The target is a fluoroacetyl-CoA-specific thioesterase-like domain-containing protein.

Target sequence: MKTESLMPGLTRTQTYETGERMRATQLQSDVFSTPAMIGLMEGTCVRLTEPFLDENEQTVGIHVDVYHTAATKIGQSVTITAELLEVKGNKIRYAVTAKNDSGTQIGHGTHWRAVINTKKFSKE

Starting minibinder: FSEAHVRLELLYDDNVDLDEGFSFSFDGNSVTLSLGDDSKIVSFTAPSGTVTLTKDDETFVLRWRYN

Predicted complex (target, then binder):
Amino acid sequence: MKTESLMPGLTRTQTYETGERMRATQLQSDVFSTPAMIGLMEGTCVRLTEPFLDENEQTVGIHVDVYHTAATKIGQSVTITAELLEVKGNKIRYAVTAKNDSGTQIGHGTHWRAVINTKKFSKE
Amino acid sequence: FSEAHVRLELLYDDNVDLDEGFSFSFDGNSVTLSLGDDSKIVSFTAPSGTVTLTKDDETFVLRWRYN
Repeated sequence: MKTESLMPGLTRTQTYETGERMRATQLQSDVFSTPAMIGLMEGTCVRLTEPFLDENEQTVGIHVDVYHTAATKIGQSVTITAELLEVKGNKIRYAVTAKNDSGTQIGHGTHWRAVINTKKFSKE
Repeated sequence: FSEAHVRLELLYDDNVDLDEGFSFSFDGNSVTLSLGDDSKIVSFTAPSGTVTLTKDDETFVLRWRYN
């Protein structure tokens, strides 16, 4: 990984449309689910740091500590912001937030990912 | 709507090589755990739990808590 480029304060903001596969099935309602929110947060963290990895590297999630604090109706968009907080060895800590179309913050927390080598034979 | 707090943590020994392909990823209402070519799908249907994967005498434990 390009350690000199993985600096605290790097951010990525991305907007996602919510759809039926993201609906909370236990509520029998049109509500955007907690696992789906975490998945979008994870994906935004991946994309934030991917440009600074080597060809044979990727990140894997190792920790999530997030809150889902307000409802979003399926069909609305959510906007995720990921911020790089620190790099500790091969581990990266991120801050994550989520907002819905009305500007309400619907989630926040932290996420850790580890940088790994996936396939040496694919890029020798 | 009930507020939720999710804590998910991978536990492994300090000398474990994550390059052997452990990961988790979220897809809709599920999380997929992978270790090499093996995978398991976990649904958040219980308030807490653990999932253990073992490869080549190495143990990976995913702990999760859903409030």

Every structure and binding outcome here comes from computation, and none has been measured.

The first design makes the replacement H5K in the binder's first strand, where His5 hydrogen-bonds to the target's Asp65 and rests against its Tyr67. When H5K is applied, contact with the target is predicted to weaken. The variant cannot be placed reliably, so it offers no contacts to interpret. Perhaps a flexible lysine cannot stand in for a compact ring that serves both partners.

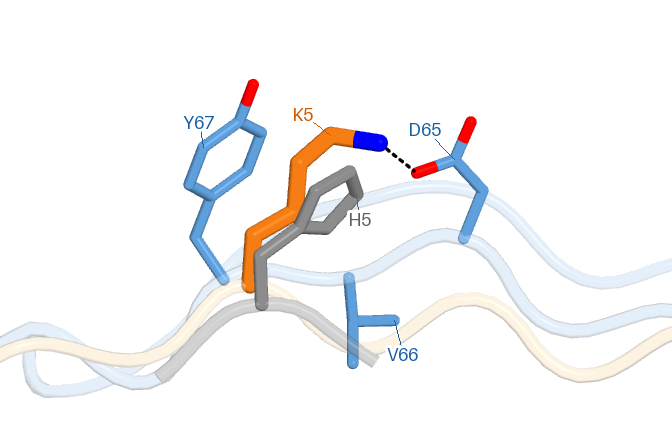
H5K is shown with the old side chain gray, the new one orange, and target Asp65, Val66 and Tyr67 blue. The close-ups each come from a single predicted structure, whose polar contacts are dashed; the discussion ignores those that don't recur across predictions.

G28D adds a side chain to a binder loop glycine whose backbone bonds to that of target Ala36. The variant's predicted affinity is about maintained. Asp28 keeps that bond and makes a salt bridge to target Arg21 and a backbone hydrogen bond to target Ser33. The cost of shedding water may offset these attractions.

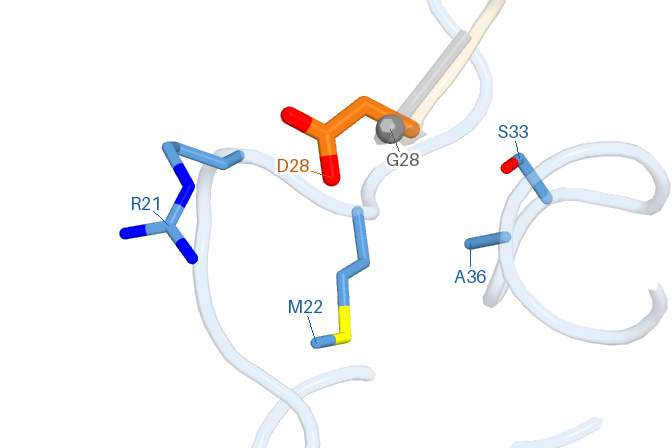
G28D beside target Arg21, Met22, Ser33 and Ala36.

V6L lengthens a first-strand residue that leans on target Ile38 and pairs its backbone with target Val66. With V6L in place, the modelled binder engages the target far better than the running best does. Leu6 keeps the same partners, while binder Arg7 gains contact with target Asp65, and binder Glu20 with target Thr118 and Lys119. Leucine probably fills the nonpolar space beside Ile38 more completely. This design becomes the running best.

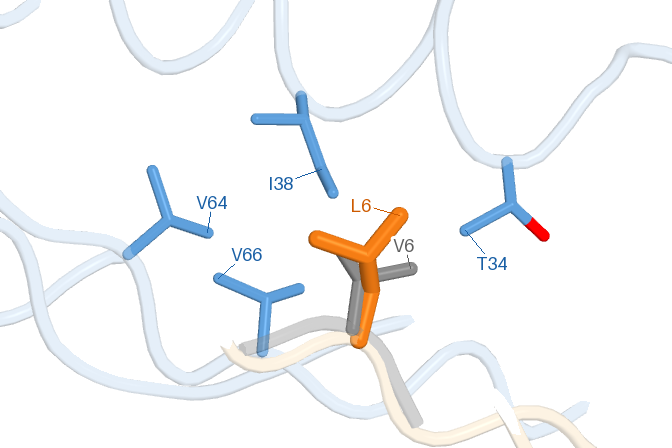
V6L among target Thr34, Ile38, Val64 and Val66.

E20W replaces the binder loop glutamate that now touches target Thr118 and bonds to the backbone of Lys119. Under E20W, the interface is expected to become weaker. Trp20 only grazes target Val60 and Ile116, and binder Phe22 takes over the contacts of binder Phe24 with target Gly61 and Ile62. The bulky indole may disturb its neighbours without finding a seat of its own.

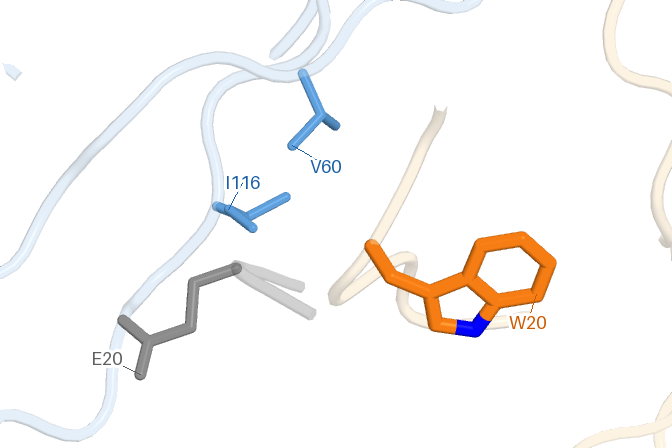
E20W near target Val60 and Ile116, with the old binder laid onto the new pose.

D27Y changes a second-strand aspartate that, in the running best, just brushes target Pro35 and Ala36. According to the prediction, it leaves the binder little better or worse at holding the target. Tyr27 lies against target Arg21, a common pairing for an aromatic ring, but apparently one worth little here.

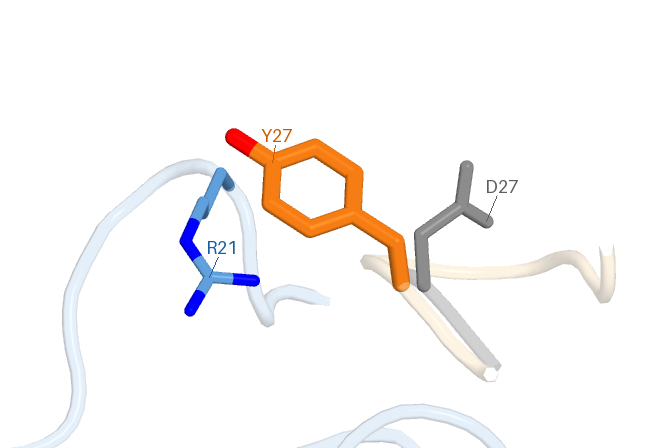
D27Y beside target Arg21.

F22L trims a binder loop phenylalanine that rests on target Val60. Relative to the running best, the result is computed to be a roughly equivalent binder. Leu22 hardly reaches Val60, but binder Ser23 now does, which may compensate.

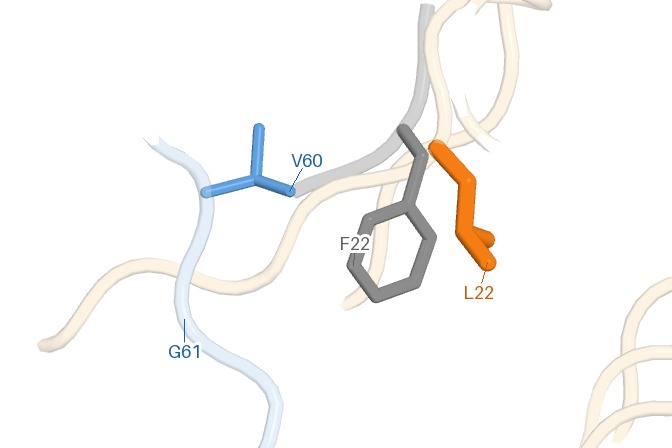
F22L near target Val60 and Gly61.

F44Y adds a hydroxyl to the binder loop ring that sits against target Pro35. When it is applied, predicted binding weakens sharply. Tyr44 keeps no consistent contact with the target. A likely explanation is that the ring occupies a snug, nonpolar site with neither room nor a partner for the hydroxyl.

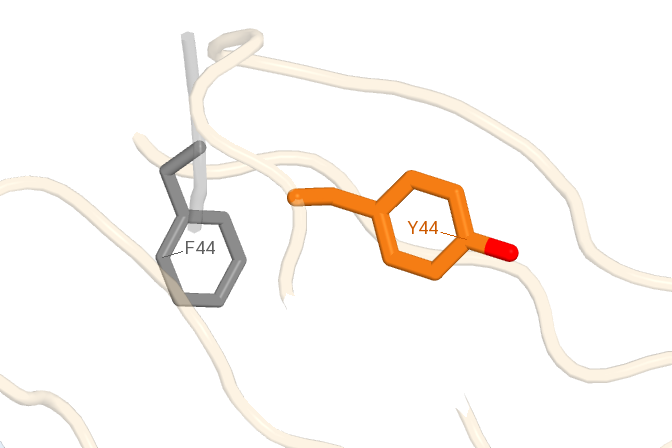
F44Y with the old binder laid onto the new pose, and no target residue close enough to draw.

F1M alters the binder's first residue, whose ring meets target Val31 and the stretch from His68 to Ala71. The variant's computed affinity is essentially maintained. Met1 still reaches His68, Ala70 and Ala71, and the two lost contacts seem dispensable.

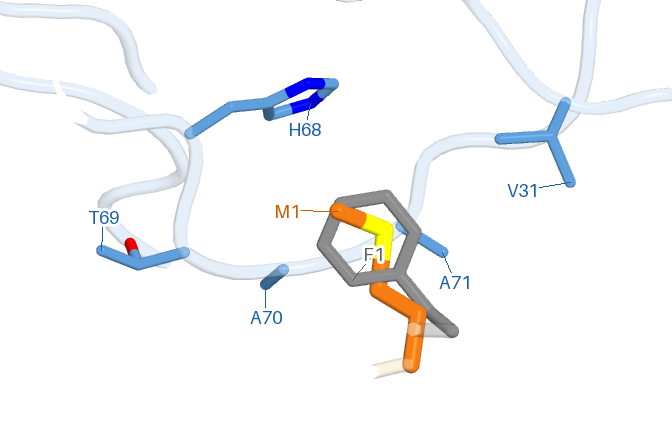
F1M with target Val31, His68, Thr69, Ala70 and Ala71.

E3N shortens and neutralizes a binder loop glutamate lying against target Thr69. With E3N in place, the target is predicted to be engaged about as well as by the running best. Asn3 still touches Thr69, which suggests that the charge is unimportant.

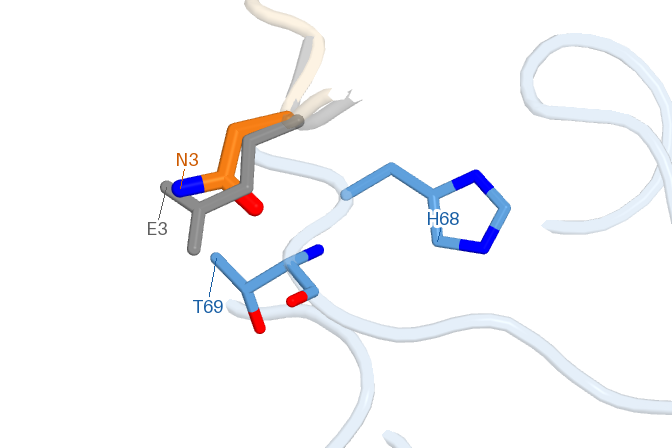
E3N beside target His68 and Thr69.

E3A cuts that same glutamate, against target Thr69, back to a methyl group. Under E3A, the modelled interface becomes neither appreciably stronger nor weaker. Ala3 only skims target His68 and Thr69, so the side-chain packing probably contributes little either.

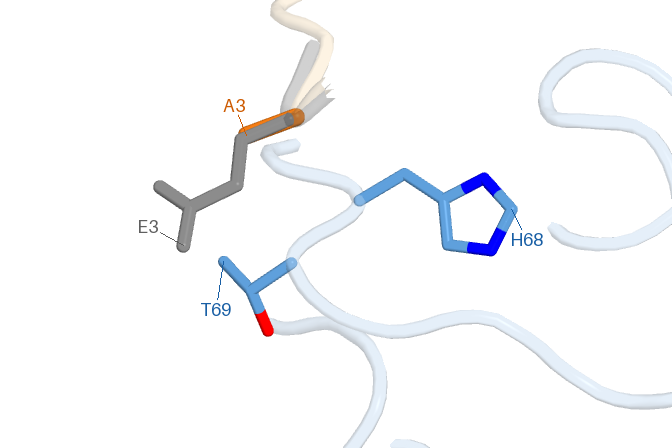
E3A beside target His68 and Thr69.

Y12P puts proline in the loop after the binder's first strand, where Tyr12 has only glancing contact with target Lys91. According to the prediction, this makes the binder much worse at holding the target. Pro12 has no lasting target contact, and nearby binder Leu10 loses both its backbone hydrogen bond and its packing with target Ile62. Proline restricts the backbone and lacks an amide hydrogen, so it plausibly distorts the end of the paired strand.

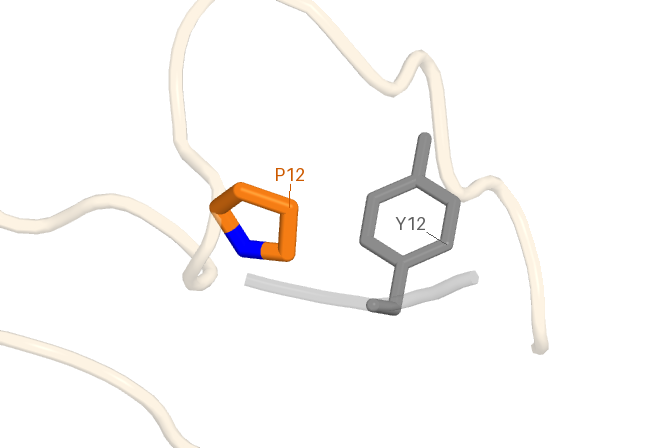
Y12P with the old binder laid onto the new pose, and no target residue within drawing range.

Y66K replaces a tyrosine in the binder's sixth strand that both presses on target Thr34 and hydrogen-bonds to it. Relative to the running best, this makes a far poorer predicted binder. Lys66 finds no stable partner on the target, while binder Phe24 and Phe26 lose contact with target Ile62 and Val64, respectively. The tyrosine may brace a wider aromatic surface in a way that a charged, flexible chain cannot.

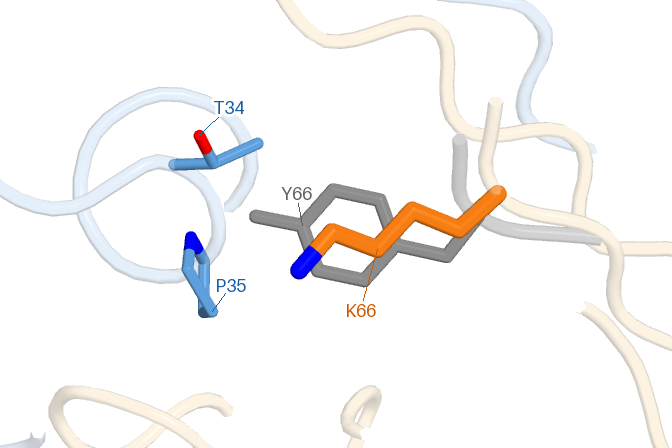
Y66K near target Thr34 and Pro35.

D27W returns to the binder aspartate at the fringe of target Pro35 and Ala36. When it is applied, modelled binding persists almost unchanged. Trp27 settles against target Arg21, as tyrosine does, and the similar outcomes suggest a permissive edge position.

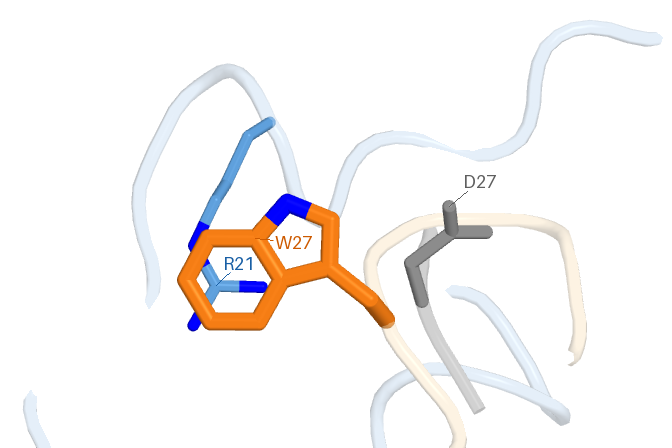
D27W beside target Arg21.

E3G removes the binder side chain next to target Thr69 altogether. The variant's expected affinity stays about the same. Gly3 makes only faint contact with target His68, further evidence that this position needs no particular side chain.

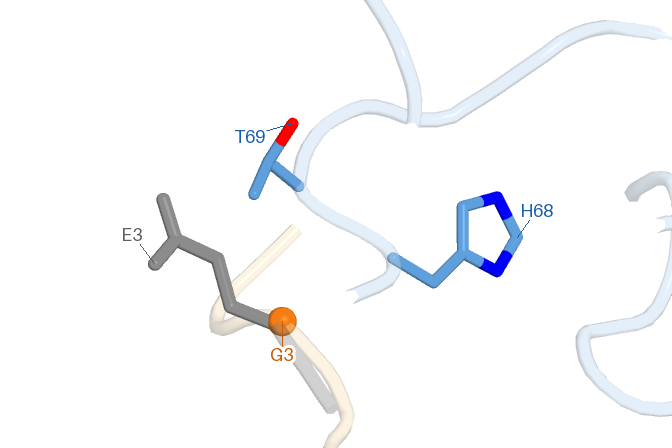
E3G beside target His68 and Thr69.

F22A strips the ring from the binder loop residue resting on target Val60. With F22A in place, the target is engaged better, in the prediction, than by the running best. Ala22 scarcely meets Val60, while binder Leu6 gains target Thr34 and binder Asp19 bonds to the backbone of target Asn117. Both gains also appear with D27W, so the contacts do not explain the improvement. Possibly a small residue lets the loop settle more comfortably than phenylalanine or leucine allows. F22A joins V6L in the running best.

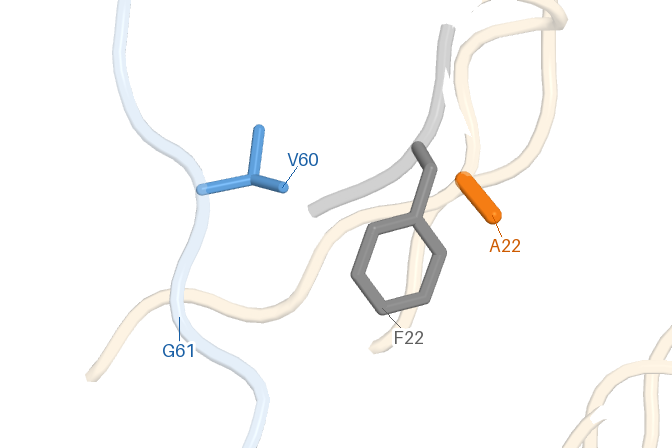
F22A near target Val60 and Gly61.

L6Q puts a polar amide where binder Leu6 nestles against target Thr34 and Ile38 and pairs its backbone with Val66. Under L6Q, the interface is predicted to become much weaker. Gln6 hydrogen-bonds to Thr34, but leaves Ile38, and its backbone now pairs with target His68 as the whole binder shifts. Taken with valine and leucine, this suggests that a nonpolar side chain here holds the strand in register.

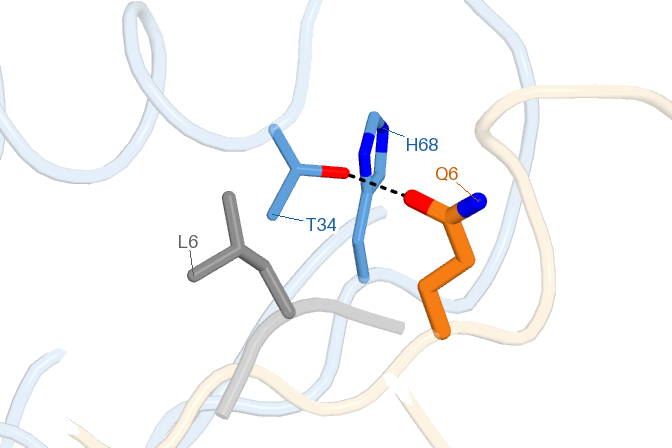
L6Q with target Thr34 and His68, the old binder laid onto the new pose.

F1I swaps a branched side chain for the binder's terminal ring, which touches target Val31 and His68 through Ala71. According to the prediction, the binder holds the target about as well as before. Ile1 makes no persistent target contact, so even the extensive packing of Phe1 seems to count for little, perhaps because the chain end is mobile.

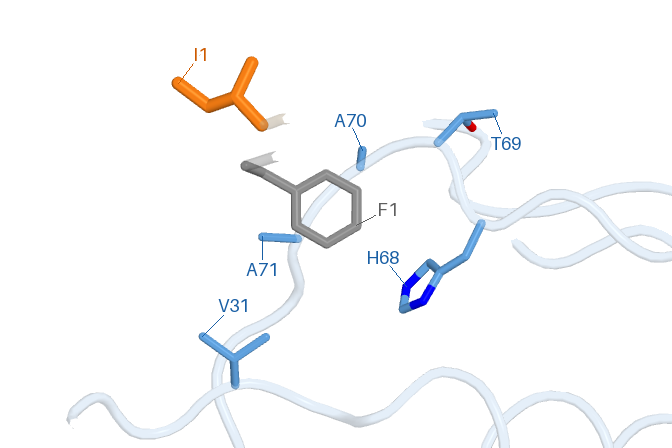
F1I with target Val31, His68, Thr69, Ala70 and Ala71.

The best design overall is V6L+F22A, which has a confidently modelled interface and is predicted to bind far better than the start.

Final sequence: FSEAHLRLELLYDDNVDLDEGASFSFDGNSVTLSLGDDSKIVSFTAPSGTVTLTKDDETFVLRWRYN

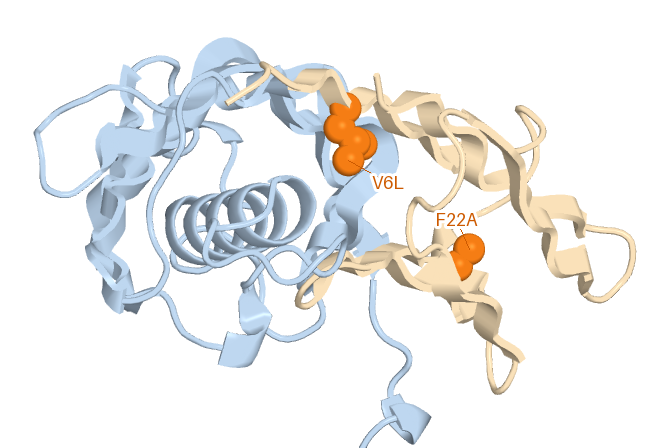
The whole final complex, with the target pale blue, the binder pale orange and the V6L+F22A side chains as orange spheres.

Against this target, the predictions favor a binder strand whose Ala4, Leu6, Leu8 and Leu10 pair backbones with target His68, Val66, Val64 and Ile62. On that strand they prefer histidine to lysine at position 5, and leucine to valine or glutamine at position 6, facing target Ile38. They also favor keeping the binder's aromatic surface: Phe44 on target Pro35 and Tyr66 on target Thr34, alongside Phe24 and Phe26, which make broad contact but are not themselves varied.

In the binder's loops, alanine fares best of the residues tried at position 22. Binder positions 1, 3, 27 and 28 tolerate the replacements tried without rewarding them. The predictions argue against tryptophan at 20 and, most strongly, against a polar amide at 6, proline at 12, an added hydroxyl at 44 and lysine at 66.